# A nanobody against a Legionellaceae endospore appendages core domain protein

The starting design was a 113-residue nanobody, modelled against the β-strands of an endospore appendages core domain-containing protein from Legionellaceae.

Target: MMKQLNILFLTISMLFTAHQAQAMNLDLAPKGDKVLTNNTMWTIHATCHIHASSAKKTIKIHGVKNNSQVNGKSLNAGQTTSMTVYAEKTVQVTAEPGAQVSIMNLSNEAVQAVCST

Starting design: DVQLQASGGGSVQAGGSLRLSCVASQNISEGVSMGWYRQVPGSQRERVALIWLGYKIYAGSVEGRFTISRDNAKNSIYLQMNNLKPEDSAVYYCRAQFISAYWGQGTQVTVSS

Predicted starting complex, target first:
Amino acid sequence: MMKQLNILFLTISMLFTAHQAQAMNLDLAPKGDKVLTNNTMWTIHATCHIHASSAKKTIKIHGVKNNSQVNGKSLNAGQTTSMTVYAEKTVQVTAEPGAQVSIMNLSNEAVQAVCST
Amino acid sequence: DVQLQASGGGSVQAGGSLRLSCVASQNISEGVSMGWYRQVPGSQRERVALIWLGYKIYAGSVEGRFTISRDNAKNSIYLQMNNLKPEDSAVYYCRAQFISAYWGQGTQVTVSS
Repeated sequence: MMKQLNILFLTISMLFTAHQAQAMNLDLAPKGDKVLTNNTMWTIHATCHIHASSAKKTIKIHGVKNNSQVNGKSLNAGQTTSMTVYAEKTVQVTAEPGAQVSIMNLSNEAVQAVCST
Repeated sequence: DVQLQASGGGSVQAGGSLRLSCVASQNISEGVSMGWYRQVPGSQRERVALIWLGYKIYAGSVEGRFTISRDNAKNSIYLQMNNLKPEDSAVYYCRAQFISAYWGQGTQVTVSS
């Protein structure tokens, strides 16, 4: 009982460390798109570090389900926001349980984001 | 799960036209991109066309010749392929990008010289 609880705690800690150090690596190819979902039962607060060239690039984000925020701007279902990314930008993201967003890189250059909670 | 059924492939002479259709098993939000990819044996699947919120994006090799369209009432996307060239010969797959991509079965397009 206690040995199995200790193993479970270590497994949960490694999963939480992997999830917390699980920098969700978001690679947006040129003209590429991705869909992200908060499949947990709680609100996610994430910091995303953008890695891109110095040229300004347009990213569009569309709310598909439930509610999210990007840099404090609400992104509810059916809403779209644009952001300009370049170099080493930081973006704050909040996603309610079940929130789903679609992300499109409208530029001709790849954009990477590493997000952690 | 979403199922995608692609159709409309066939054989055509160079300069000809074909229209591909892809029907989804359920309604798909316009915020979920849909598109057409093609593959020749021994190569990676390449994106041909994508539609997302009314934006249409094409591979440079097909721009001006191919047109993607979406009919949400029929849960369908289409690829109108005009002025076909032998290098357009491939298996064409439709795709819907949820968290994971869902792929249709391929439909063969063969363009003869």

Residues are numbered sequentially along each chain, without an antibody scheme. The binder's CDR2 supplied much of the contact: W52 lay against target K60, S102 and M104, flanked by L53, Y55 and I57. In CDR1, the G31 backbone hydrogen-bonded to target S102, and S33 to target D33. Framework R47 met target K31, while I99 in CDR3 reached target T37.

All structures, and all verdicts on whether binding rose, fell or held, came from computation rather than measurement. Each trial edited the best design so far, called the template.

## CDR2 and the CDR3 edge

Trial 1 combined W52D and R95Y. The tryptophan had packed against target K60, S102 and M104 and hydrogen-bonded to S102, while the CDR3 arginine had only grazed target D33. Predicted binding was far weaker, and no reliable pose emerged. Replacing a broad ring with a small charged group plausibly emptied the middle of the interface, although neither edit was tested alone.

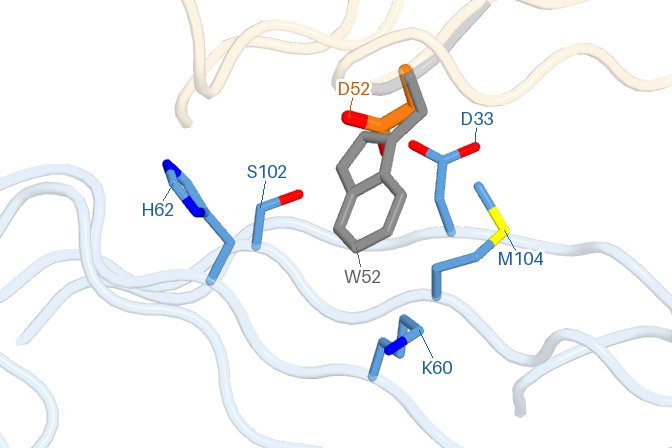
W52D, with the variant laid onto the earlier pose near target D33, K60, H62, S102 and M104; the old side chain is gray, the new one orange and the target's residues blue. Throughout, dashed lines are the polar contacts of just the one model drawn; the discussion ignores those that don't recur across predictions.

Trial 2 made L53I, changing a leucine that rested on target H62. The edit was predicted to be neutral, and the template stayed. Isoleucine kept H62 and reached target T80, but binder I99 lost target T37. The site appeared to accept either shape of aliphatic side chain.

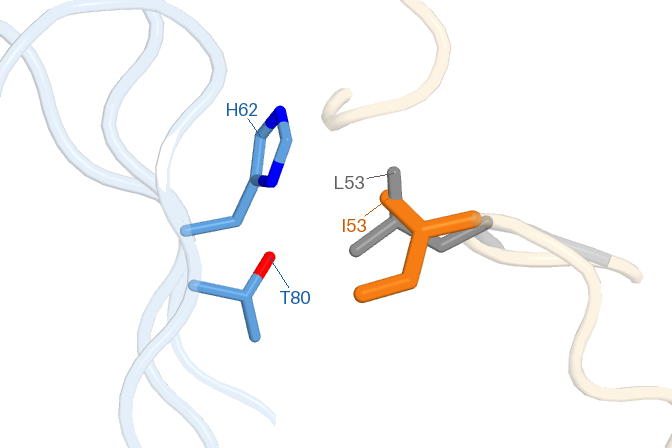
L53I beside target H62 and T80.

In trial 3, I99V shortened the CDR3 residue lying on target T37. This variant outperformed the template in silico and replaced it. Valine only brushed target V35, T37 and Q100, so added packing did not explain the gain. A smaller residue may have let the loop settle more easily.

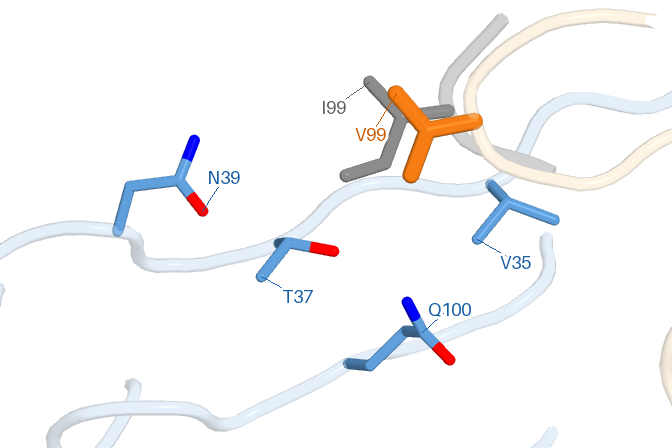
I99V near target V35, T37, N39 and Q100.

Trial 4 paired L50I in CDR2 with Q97I in CDR3. Both original residues had lightly touched target D33, with the leucine also near M104 and the glutamine near V35. The pair was predicted to impair binding severely, and the complex could not be placed with confidence. Branching close to the backbone may have fitted poorly at either position.

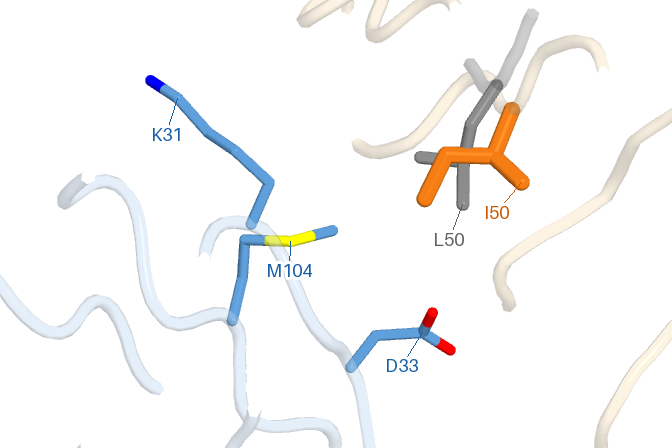
L50I near target K31, D33 and M104.

## Side chains facing target H62 and M104

Trial 5 introduced I57M where the binder's isoleucine packed against target K31 and M104. The variant underperformed by a wide margin in silico. Methionine reached the same partners, leaving the contacts uninformative. Perhaps its flexible chain filled the space less snugly than the compact isoleucine.

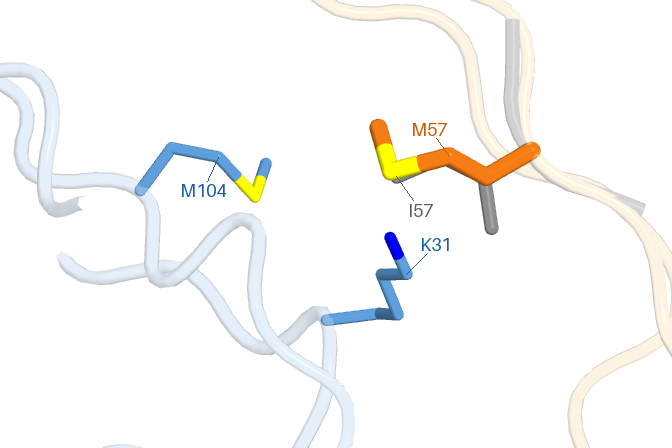
I57M against target K31 and M104.

Trial 6 returned to the leucine on target H62 with L53V. Predicted binding was stronger, and the edit joined I99V in the template. Valine still packed on H62 and gained no new partner. It probably covered the histidine ring with less excess bulk and less freedom of motion to lose.

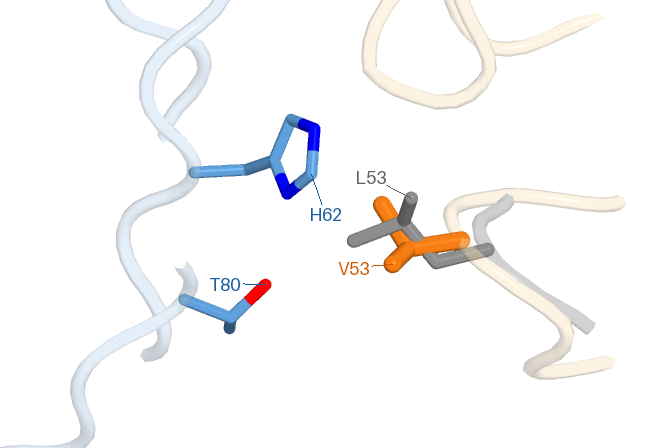
L53V beside target H62 and T80.

In trial 7, L50G removed a side chain that skimmed target D33 and M104. The edit was predicted to be strongly deleterious. Glycine made no lasting contact with the target; binder S33 and Q97 now packed on target D33, and V99 lost its contact with target V35. Despite its light touch, the leucine may have supported the surrounding side chains.

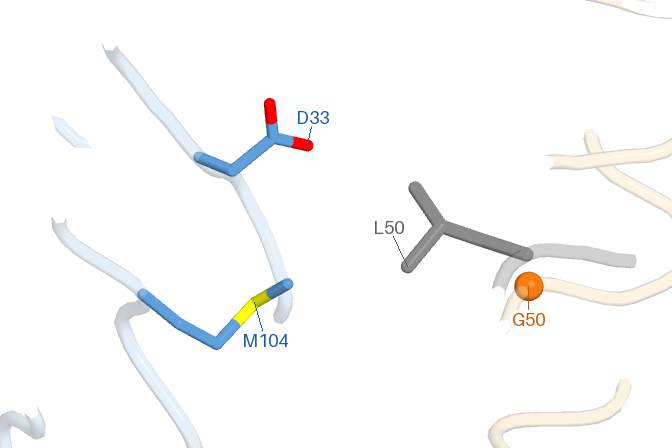
L50G near target D33 and M104.

Trial 8 applied V53G to the valine covering target H62. Predicted binding fell sharply. Position 53 lost steady contact, and new packing of binder V32 on target V64 and Y55 on target L106 did not compensate. Together with the leucine, isoleucine and valine results, this suggested that H62 needed a nonpolar partner of modest size.

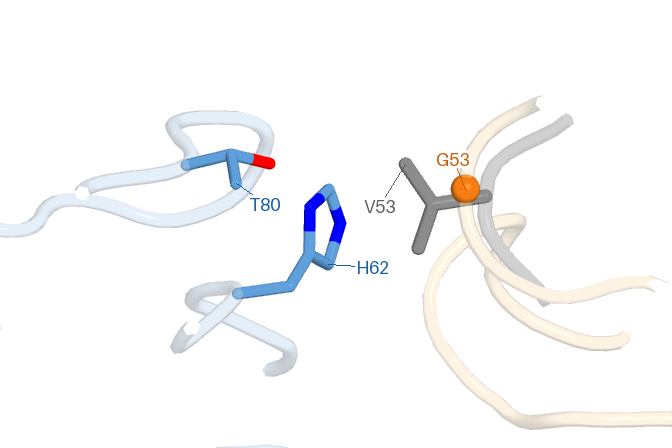
V53G near target H62 and T80.

## Around target D33

Trial 9 joined Q97L and F98L in CDR3. The glutamine had grazed target D33 and V35, and the phenylalanine V35 alone. The variant underperformed in silico. L97 packed on target D33, K34 and V35, while L98 remained marginal. Binder R95 gained a salt bridge to target D33 and L50 packed on target M104, but I57 lost M104 and V99 lost V35. The new contacts may have come at the expense of a better fit elsewhere.

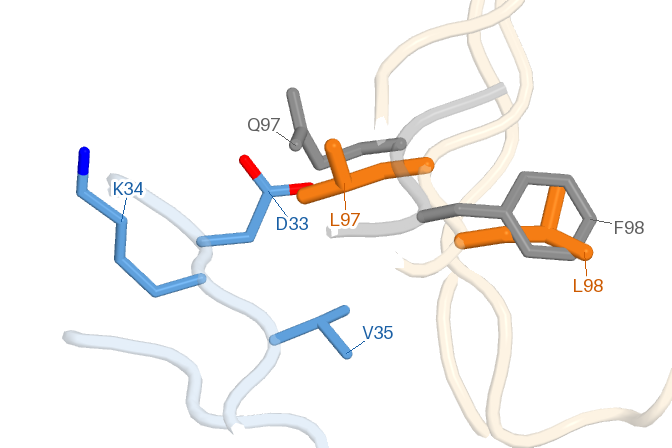
Q97L and F98L near target D33, K34 and V35.

Trial 10 tested S33T, adding a methyl group to the binder serine that hydrogen-bonded to target D33. This was predicted to impair binding greatly. Threonine kept the bond and also packed on the aspartate, yet binder I57 and V99 again lost target M104 and V35. The extra bulk probably shifted the two surfaces out of register.

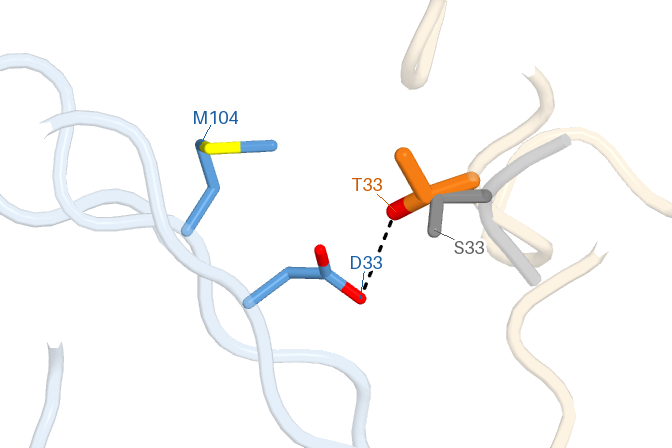
S33T near target D33 and M104.

In trial 11, L50K put a positive charge in place of the leucine bordering target D33 and M104. Predicted binding was essentially unchanged, and the edit was not kept. Lysine formed a salt bridge with target D33 and a hydrogen bond to the target K31 backbone, and binder W52 gained packing on D33. The cost of stripping water from the charged groups may have cancelled these gains.

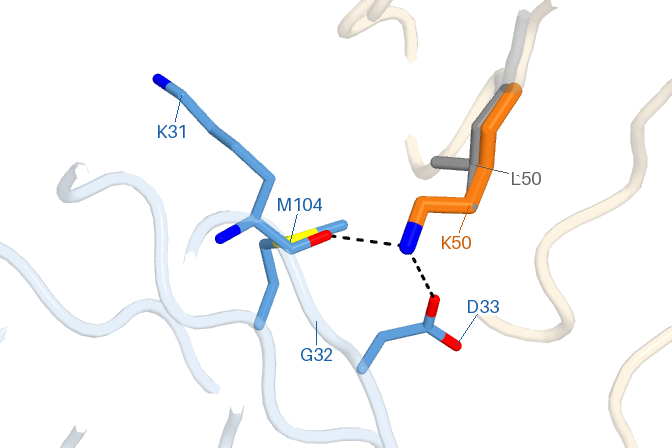
L50K near target K31, G32, D33 and M104.

## CDR1 and the K60 flank

Trial 12 made Y55F, deleting the hydroxyl of the CDR2 tyrosine that leaned on target K60. The variant fell far below the template in silico and yielded no dependable pose. The tyrosine had shown no hydrogen bond to the target, so its contacts did not account for so large an effect.

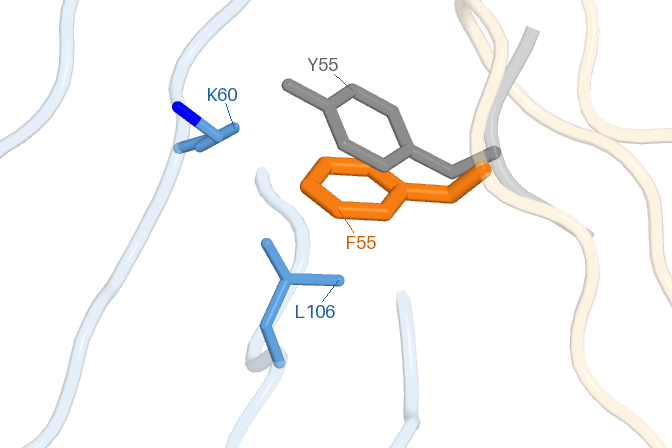
Y55F, with the variant laid onto the earlier pose, near target K60 and L106.

Trial 13 enlarged a CDR1 residue with S29Y, where serine had been in slight contact with target H62 and V64. Predicted binding was weaker. The tyrosine found no stable partner on the target, so it may have disturbed the loop while offering nothing in return.

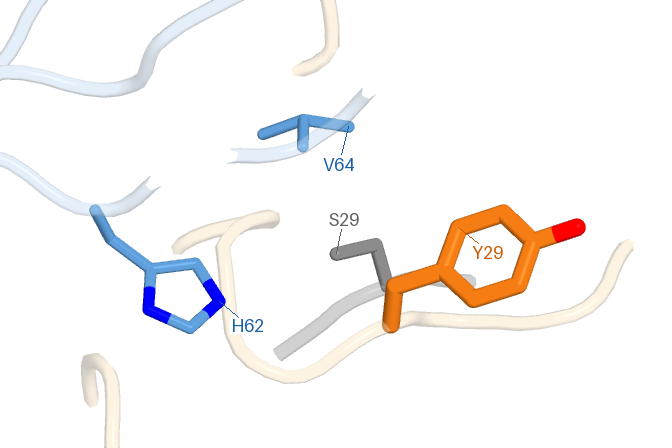
S29Y near target H62 and V64.

Trial 14 combined G31A and Y55T. The binder's glycine had hydrogen-bonded through its backbone to target S102, and the tyrosine had packed on target K60. The pair was predicted to be beneficial, and both edits entered the template. A31 had no steady target contact, and T55 only brushed target L106. Instead, binder V32 packed on target H62 and V64, and R47 formed a salt bridge with target D33, while binder S33 lost its bond to D33 and V99 lost target V35. The gain seemed to come from a rearranged interface and could not be assigned to either edit.

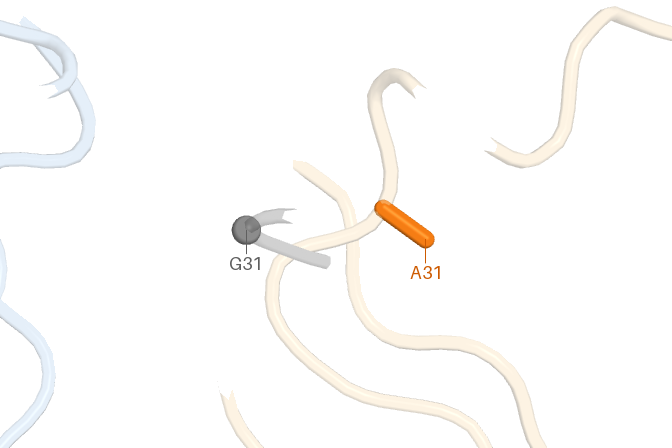
G31A, with the old binder laid onto the new pose and no target residue close enough to be drawn.

## The K31–M104 patch and the W52 site

Trial 15 placed I57K at the isoleucine spanning target K31 and M104. Predicted binding was much weaker. Lysine left both partners and merely grazed target L106, and binder V99 lost a backbone hydrogen bond that it made to target Q100 in the template. A positive charge probably suited neither the nonpolar methionine nor the neighboring lysine.

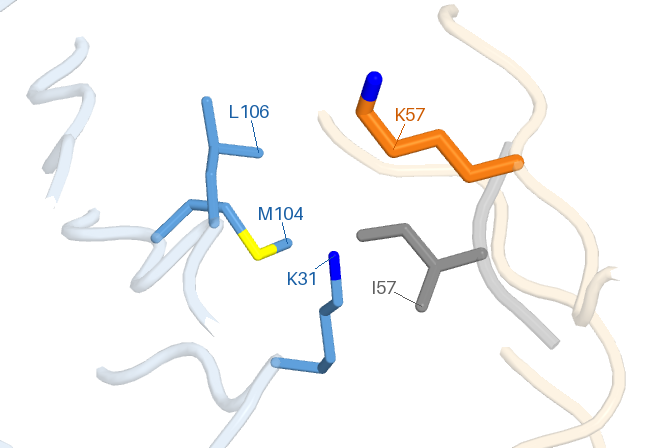
I57K near target K31, M104 and L106.

Trial 16 repeated L50K on the newer template, where leucine still lightly touched target D33 and M104. Here it was predicted to be strongly deleterious. Lysine again bonded to target D33 and the K31 backbone, and it packed on M104. Binder R47 packed on target K31 but lost its D33 salt bridge, V32 traded target H62 for S102, and V99 lost its bond to target Q100. Lysine may have competed with R47 for the aspartate, which would explain why the same edit had been neutral before that bridge formed.

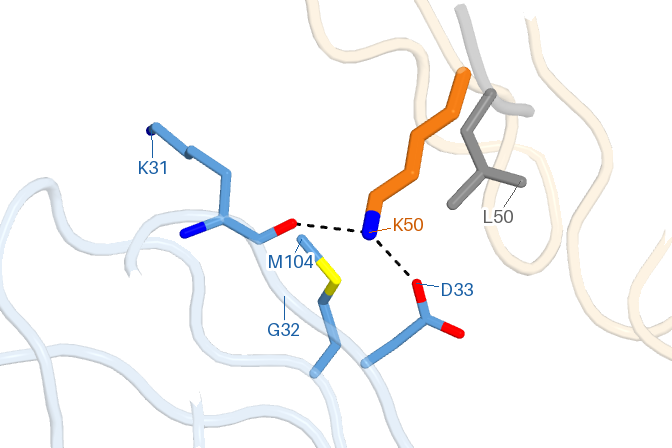
L50K on the newer template, near target K31, G32, D33 and M104.

Trial 17 paired V32S with W52F. The valine had packed on target H62 and V64; the tryptophan had covered target D33, K60, H62, S102 and M104 and hydrogen-bonded to S102. The variant underperformed heavily in silico. S32 kept H62 and bonded to S102 but lost V64. F52 retained K60, S102 and M104 and added I103, but lost D33, H62 and the hydrogen bond. Binder V53 gained contacts with target K60 and T80. Reduced nonpolar coverage was a likely cause, though the share of each edit was unknown.

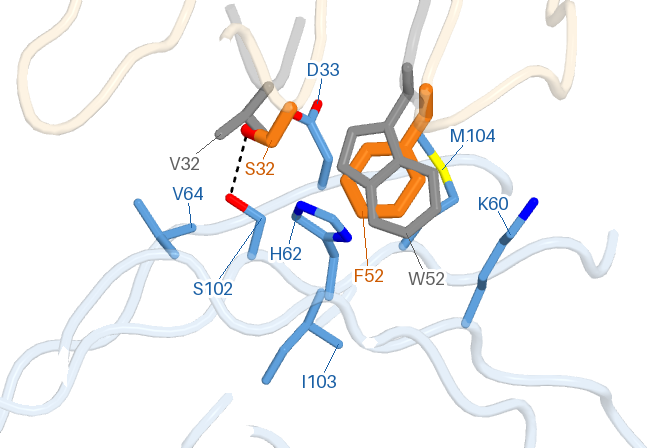
V32S and W52F among target D33, K60, H62, V64, S102, I103 and M104.

Trial 18 combined W52Y, at the same tryptophan, with V53A, at the valine on target H62. Predicted binding dropped steeply, and no credible pose was found. Both edits shrank side chains that contacted H62, so either or both could have been responsible.

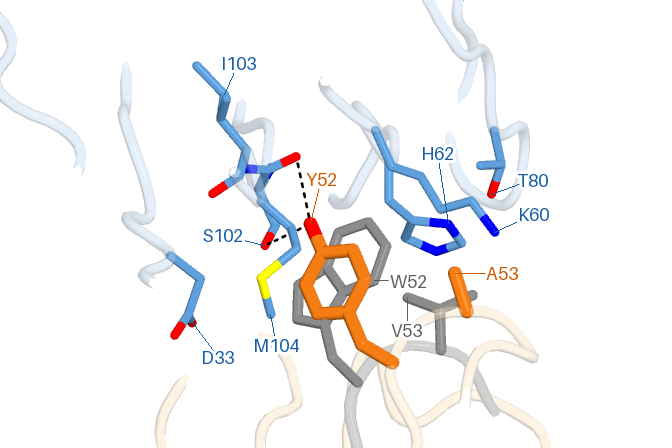
W52Y and V53A near target D33, K60, H62, T80, S102, I103 and M104.

Trial 19 brought an aromatic ring to the isoleucine on target K31 and M104, through I57F. The edit was predicted to impair binding. Phenylalanine held both partners and added target L106, so lost contacts were not the cause. As with methionine, shape appeared to matter more than nonpolar character alone.

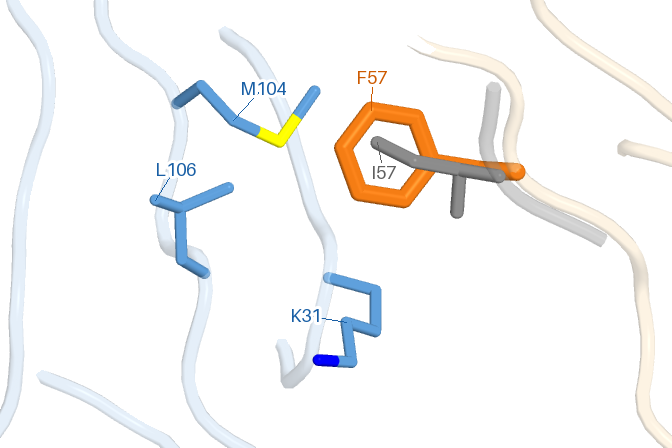
I57F against target K31, M104 and L106.

## The complete interface

The best design came from trial 14 and carried G31A, L53V, Y55T and I99V. It far outperformed the starting design in silico, with a confidently predicted interface.

Final design: DVQLQASGGGSVQAGGSLRLSCVASQNISEAVSMGWYRQVPGSQRERVALIWVGTKIYAGSVEGRFTISRDNAKNSIYLQMNNLKPEDSAVYYCRAQFVSAYWGQGTQVTVSS

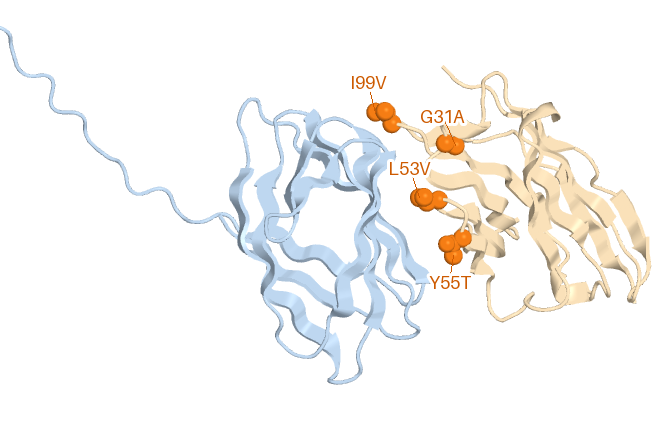
The whole final complex, with the target pale blue, the binder pale orange and the side chains that differ from the start as orange spheres.

The predictions favored a large aromatic anchor at binder position 52, with tryptophan spanning target D33, K60, H62, S102 and M104 and hydrogen-bonding to S102. Every variant lacking it fared far worse, though each carried a second edit. Around it they favored compact, branched nonpolar residues: V53 on target H62, V32 on target H62 and V64, and I57 on target K31 and M104. Binder R47 supplied the positive partner for target D33 and bonded to the K31 backbone. At the CDR3 edge, Q97 packed on target V35, and a small V99 bonded through its backbone to target Q100. A31 and T55 were supported only as a pair.

The predictions disfavored glycine at binder positions 50 and 53, threonine at 33, tyrosine at 29, phenylalanine at 55, and methionine, lysine or phenylalanine at 57. They also argued against lysine at 50 once R47 had engaged target D33. Overall, they favored a close fit of modest side chains around the tryptophan over added bulk or charge.